# Mutating a minibinder against a cyanobacterial diphosphokinase

The target was 2-amino-4-hydroxy-6-hydroxymethyldihydropteridine diphosphokinase from Cyanobacteriota.

Target sequence: MNKIQCAIALGSNLGNSLNILEKTIQIFNQLSEVHLKSYSHWYKNIPFGPPQPNYLNGCAILETYLVPDKLLETLLKIERQWGRVHQERWGPRTLDLDLLLYGDLILKTDTLQIPHPRMIQRGFVLIPLAEISPDWVHPLSKKKIVQLLDEVDCSGVSLYQPN

Starting binder sequence: ESKLSALSGEDLKMIIKVARLFNSSESSSREALARAAAELRRYREAASSSSSESDRKRRRRYAARILKLFAEAYRSGRRVTMRDFIDALQQ

All structures and binding effects described here were predicted by computation, and none was measured at the bench.

## L4T + K13L

With L4T + K13L, predicted recognition of the target deteriorated sharply. Binder K13, in helix 1, had hydrogen-bonded to the backbone of target L149 and V152 and rested against L149 and C154. Leucine, which lacks the amino group, kept only the L149 packing. In the binder's N-terminal loop, T4 gave up a faint contact with target Q161. The lost lysine bonds seemed the likelier cause, though neither mutation was tested alone.

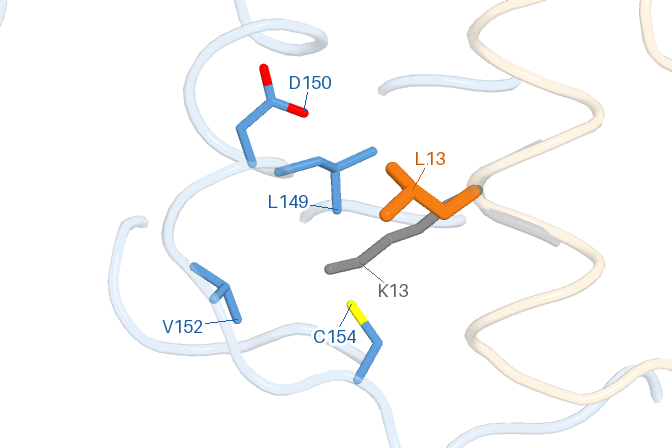
K13L beside target L149, D150, V152 and C154, with the old side chain gray, the new one orange and target residues blue. Dashes in these pictures mark polar contacts in a single prediction; the text goes by what most predictions agree on, which may be fewer bonds.

## S8W + I16R

Under S8W + I16R, predicted affinity fell steeply, and the binder could not be placed reliably on the target. Binder I16, in helix 1, had sat against target I127, A130 and L149, a nonpolar patch probably ill suited to a charged arginine. Tryptophan also added bulk at loop position 8, where serine had only grazed target V157. Either could have been responsible.

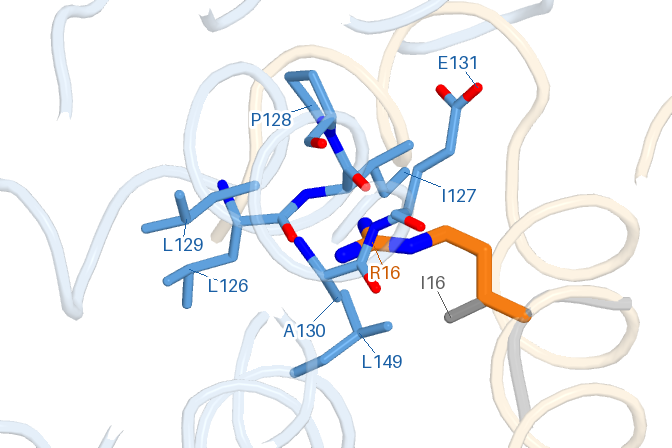
I16R laid onto the earlier design's pose, near target L126 through E131 and L149.

## I16Y + K17R

Judged against the baseline, still the starting design, the I16Y + K17R variant's modelled hold was looser. Binder Y16 kept the isoleucine's partners and reached target E131, while R17 kept the salt bridge to target D150 but no longer packed against it. Nearby, binder L12 lost target S158 and L159, and K13 lost its bond to L149. The larger side chains may have nudged helix 1 out of position.

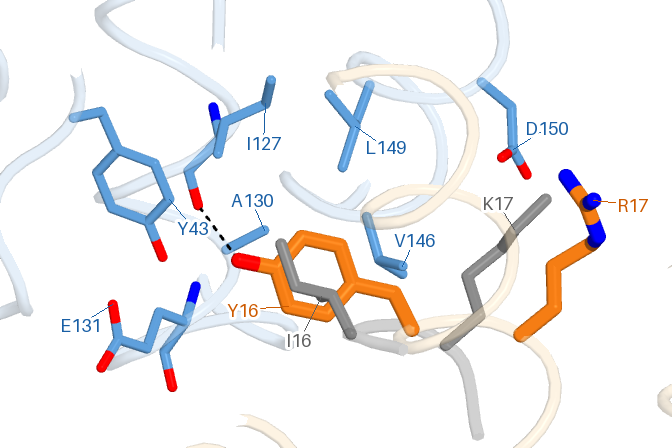
I16Y + K17R with target Y43, I127, A130, E131, V146, L149 and D150.

## L7N

The L7N variant was predicted to perform worse than the baseline. Binder L7, in the loop before helix 1, had both packed against target strand residue L159 and formed a backbone-to-backbone hydrogen bond with it. Asparagine did neither, merely brushing V157, S158 and L159. This suggested that a hydrophobic side chain helped hold the loop against the strand.

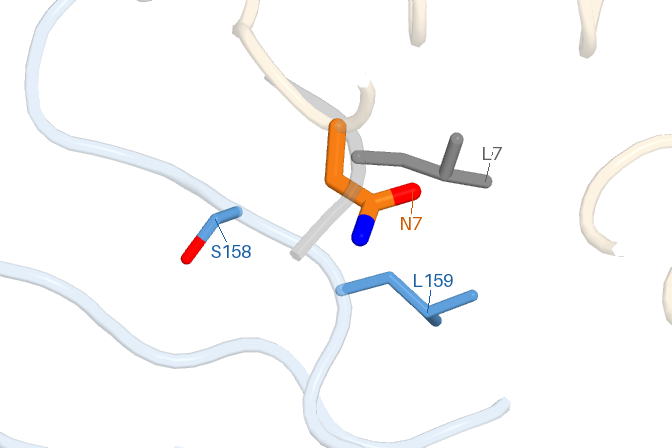
L7N next to target S158 and L159.

## L7I + L12I

Next to the baseline, the L7I + L12I variant was predicted to bind better. Binder I7 preserved the backbone bond and packing with target L159. In helix 1, I12 kept target Y43 and I127 but let go of S158 and L159. Elsewhere, binder I16 gained target E131, and M82 replaced R83 against target H41. Isoleucine's branching may have suited the strand-like pairing at position 7, but the contacts gave no clear explanation. Both mutations entered the baseline.

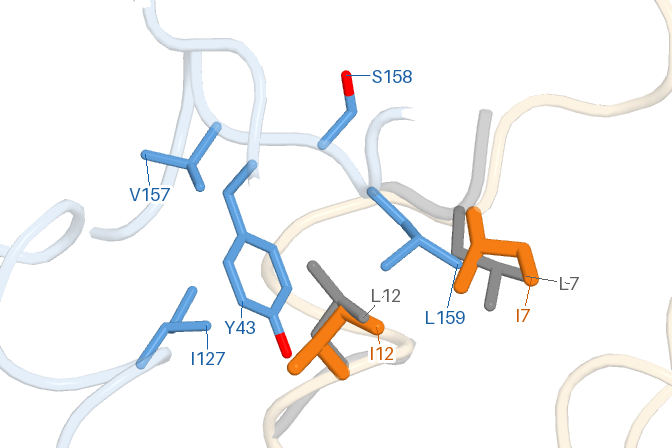
L7I + L12I with target Y43, I127, V157, S158 and L159.

## E1S + S2P

With E1S + S2P, predicted recognition continued essentially unaltered. Neither position at the tip of the binder's N-terminal loop touched the target consistently, before or after. Removing a charge and stiffening the chain apparently mattered little there, and the pair was not kept.

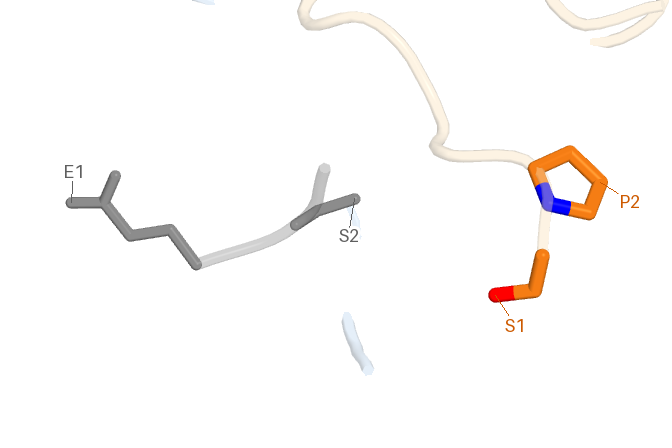
E1S + S2P, with the old binder laid onto the new pose and no target residue close enough to draw.

## Q90N

Under Q90N, computed affinity moved upward. Binder Q90, at the end of helix 4, had hydrogen-bonded to target Q161, and asparagine kept that bond with a side chain one carbon shorter. Binder L4 now also packed against Q161, and the backbone of S5 bonded to it. The shorter amide may have positioned Q161 where the binder's loop could reach it too. Q90N was carried forward.

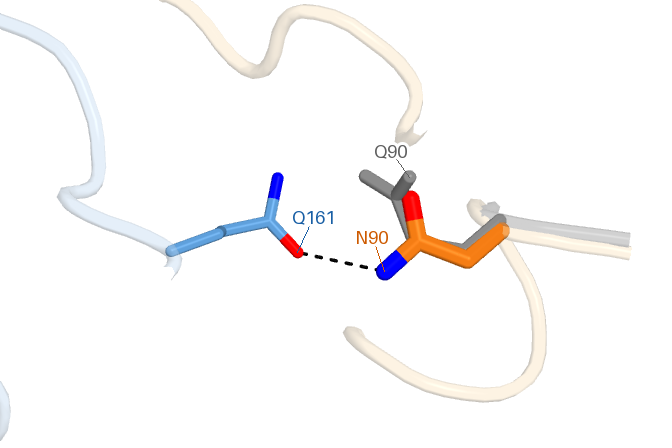
Q90N beside target Q161.

## R20A

Judged against the new baseline, the R20A variant's predicted grip was weaker. Binder R20, in helix 1, had lain against target P134 and V146 and formed a salt bridge with D135. Alanine was too short to maintain any of this. It also removed a positive charge near target K144, but that relief evidently did not offset the lost contacts.

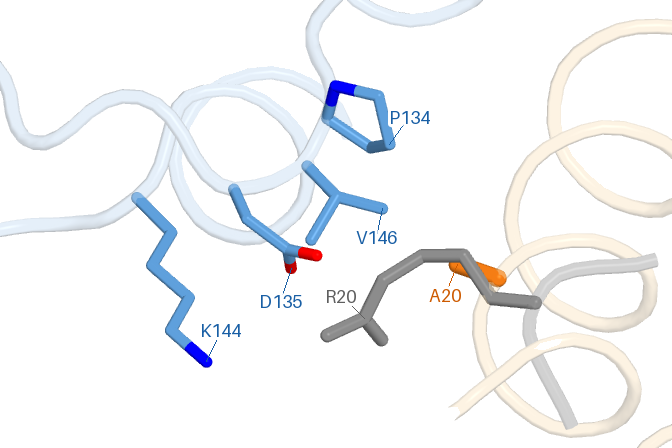
R20A with target P134, D135, K144 and V146.

## I7T

Against the target, the I7T variant performed far worse than the baseline in the prediction. Binder T7 retained both the backbone bond and the packing with target L159, so its own contacts did not explain the drop. However, binder L4 and S5 lost target Q161, and I16 lost E131. Threonine is branched like isoleucine but smaller and polar. Together with L7N, this pointed to a need for hydrophobic bulk at position 7.

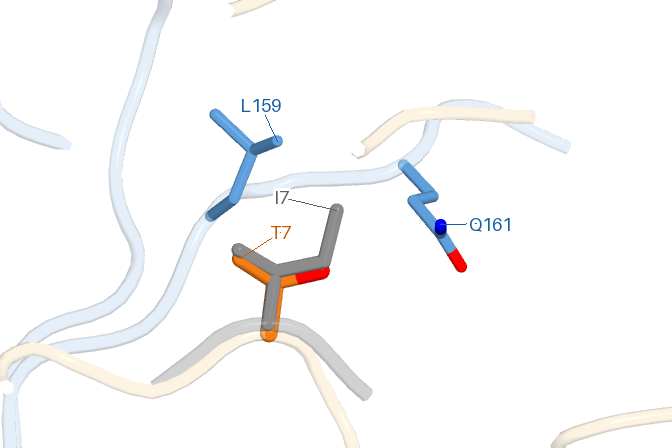
I7T near target L159 and Q161.

## S8A + I12F

Next to the baseline, S8A + I12F was expected to bind much more weakly. Binder A8 skimmed target V157 and S158 as serine had. F12 kept target Y43 and I127 and added L159, but binder L4 lost Q161 and K13 lost its bond to L149. The ring may have been too large for the space under helix 1, although losing the serine hydroxyl could also have contributed.

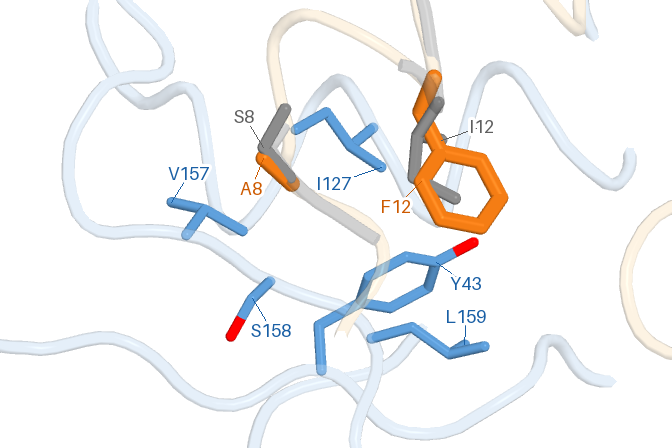
S8A + I12F with target Y43, I127, V157, S158 and L159.

## K13Y + I16L

With K13Y + I16L, predicted recognition deteriorated severely, and no trustworthy bound arrangement emerged. Tyrosine replaced the binder lysine that had bonded to the backbone of target L149 and V152. Leucine changed the shape of the side chain against target A130 and E131. This echoed the variant containing K13L, but the mutations' separate effects remained unknown.

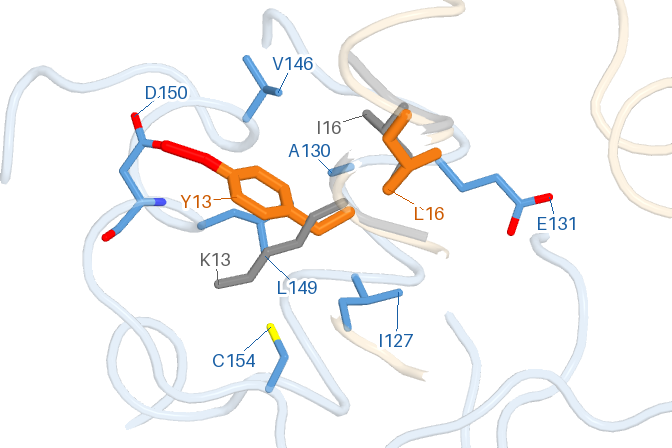
K13Y + I16L with target I127, A130, E131, V146, L149, D150 and C154.

## L4F

Under L4F, predicted affinity did not move appreciably. Phenylalanine packed against target Q161 just as binder L4 had. This loop position seemed to accept either hydrophobic side chain without rewarding the larger one, so leucine stayed.

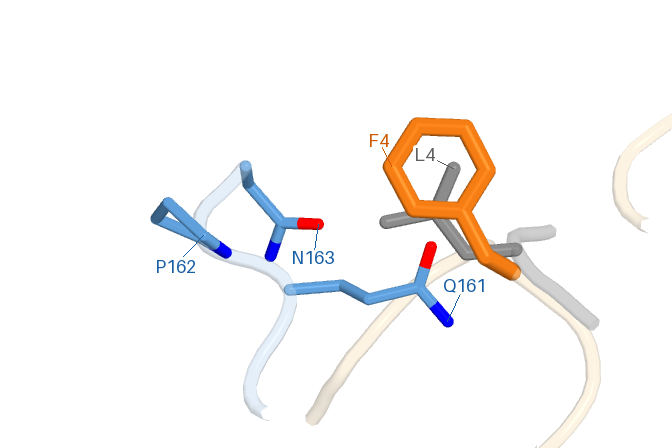
L4F near target Q161, P162 and N163.

## R83H

Judged against the baseline, the R83H variant's modelled hold was neither firmer nor looser. Binder R83, in helix 4, had bonded to target H41 in the starting design but by now only brushed it. Histidine made no lasting contact, so little appeared to have been at stake. R83 was retained.

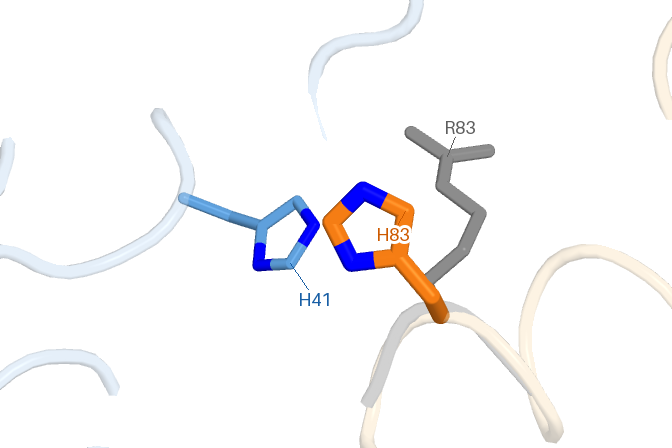
R83H beside target H41.

## G9P + R83A

The G9P + R83A variant was predicted to perform far worse than the baseline. Binder G9, at the start of helix 1, had formed a backbone-to-backbone hydrogen bond with target V157. Proline, which has no backbone NH to donate, lost that bond and leaned on target C154. Binder I7 also lost its bond and packing with L159, and S5 lost Q161. A83 grazed target H41 as arginine had. Given the tolerance of R83H, disruption of the strand pairing by proline was the more plausible cause.

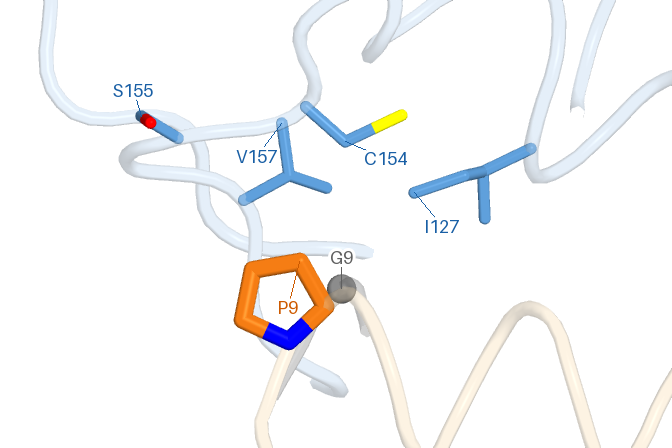
G9P with target I127, C154, S155 and V157.

## N90L

Next to the baseline, the N90L variant was predicted to bind far worse. Leucine still touched target Q161 but could not hydrogen-bond to it, and the backbone bond from binder S5 to Q161 disappeared as well. Because leucine is close to asparagine in size, the missing amide was the probable cause.

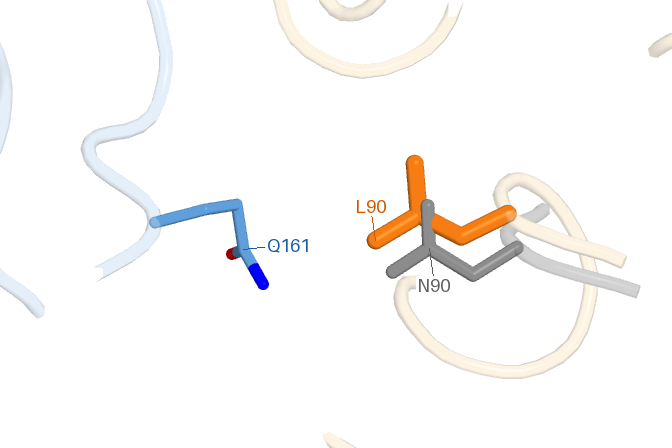
N90L beside target Q161.

## S8N + I12L

With S8N + I12L, predicted recognition improved. Restoring leucine at binder position 12 recovered target S158 and L159 while keeping Y43 and I127, and binder I16 regained I127 and L149. N8, like serine, made only glancing contact with target V157 and S158. The fuller packing suggested that leucine fitted best and that the earlier gain from L7I + L12I had come from I7, though neither idea was tested in isolation. Both mutations joined the baseline.

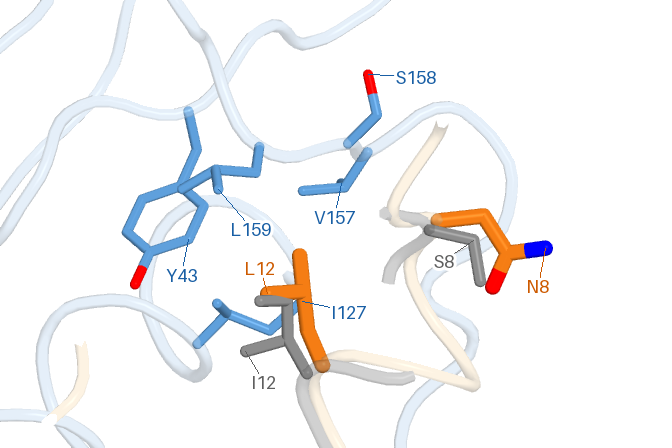
S8N + I12L with target Y43, I127, V157, S158 and L159.

## R20Y + S48P

Under R20Y + S48P, computed affinity stayed about level. Binder Y20 packed against target P134, D135 and V146, trading the arginine's salt bridge for hydrogen bonds to D135 and K144. It also removed the like charge near K144, while binder I16 lost target E131. Loop position 48 stayed clear of the target. The gains and losses appeared to balance, and the baseline was unchanged.

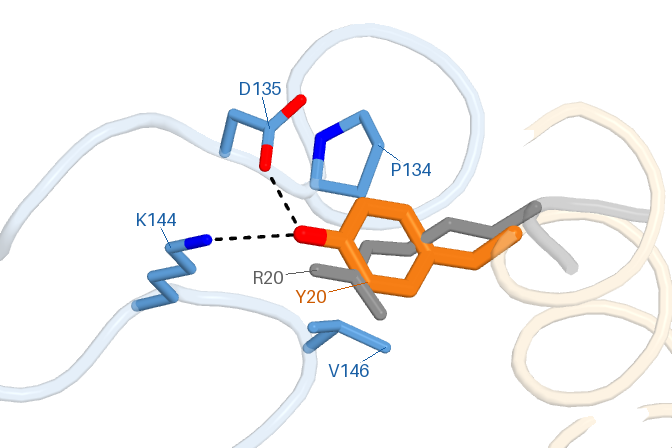
R20Y with target P134, D135, K144 and V146.

## R20Y + R83Q

Judged against the baseline, the R20Y + R83Q variant's predicted hold was much the same. Binder Y20 repeated its packing and hydrogen bonds, and Q83 bonded to target H41. Binder K13 gained target D150, but L4 and S5 lost Q161 and I16 lost E131. Tyrosine again looked like a workable substitute for arginine, but the pair was not adopted.

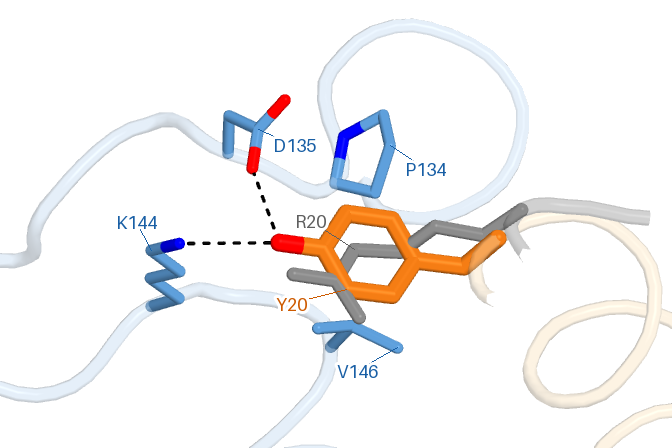
R20Y, from the variant also carrying R83Q, near target P134, D135, K144 and V146.

## The best design

The best design carried L7I + S8N + Q90N, with position 12 back at its original leucine. It was predicted to bind far better than the starting design, and its interface was modelled with confidence.

Final binder sequence: ESKLSAINGEDLKMIIKVARLFNSSESSSREALARAAAELRRYREAASSSSSESDRKRRRRYAARILKLFAEAYRSGRRVTMRDFIDALNQ

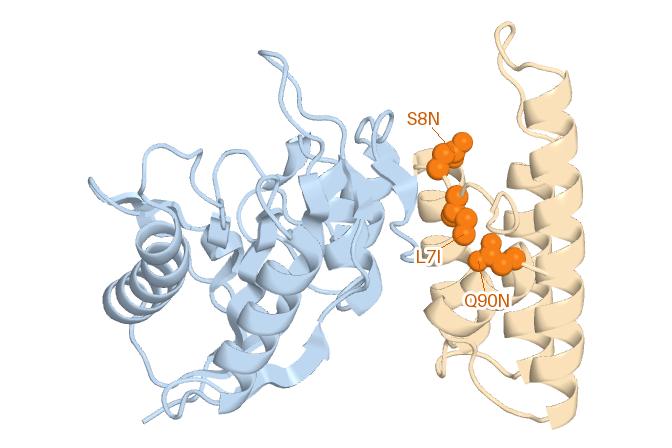
The final complex, with the target pale blue, the binder pale orange and side chains that differ from the start as orange spheres.

## What this target wants from a binder

The predictions favored backbone pairing with the target strand from V157 to L159, through binder positions 7 and 9. Position 7 needed a sizeable hydrophobic side chain, with isoleucine in the best design, and polar asparagine or threonine did poorly. Position 9 was best left as glycine, with proline one to avoid.

Along binder helix 1, the models favored L12 against target Y43, I127, S158 and L159, and I16 against I127, A130, E131 and L149. Every variant with an aromatic or charged residue at either position lost ground, as did the one containing I16L, though each carried a second mutation. With the same caveat, lysine was preferred at position 13 for its bonds to the backbone of target L149 and V152. Binder K17 supplied a salt bridge to target D150. Position 20 called for a long side chain with a polar tip, arginine or tyrosine, to cover target P134 and V146 and bond to D135.

On binder helix 4, M82 packed against target H41 and E131, and I86 against H41 and L159, but neither was mutated. At position 90 the predictions favored a short amide bonded to target Q161 and strongly disfavored leucine. Binder positions 1, 2, 48 and 83 appeared tolerant of change, and position 4 accepted leucine or phenylalanine.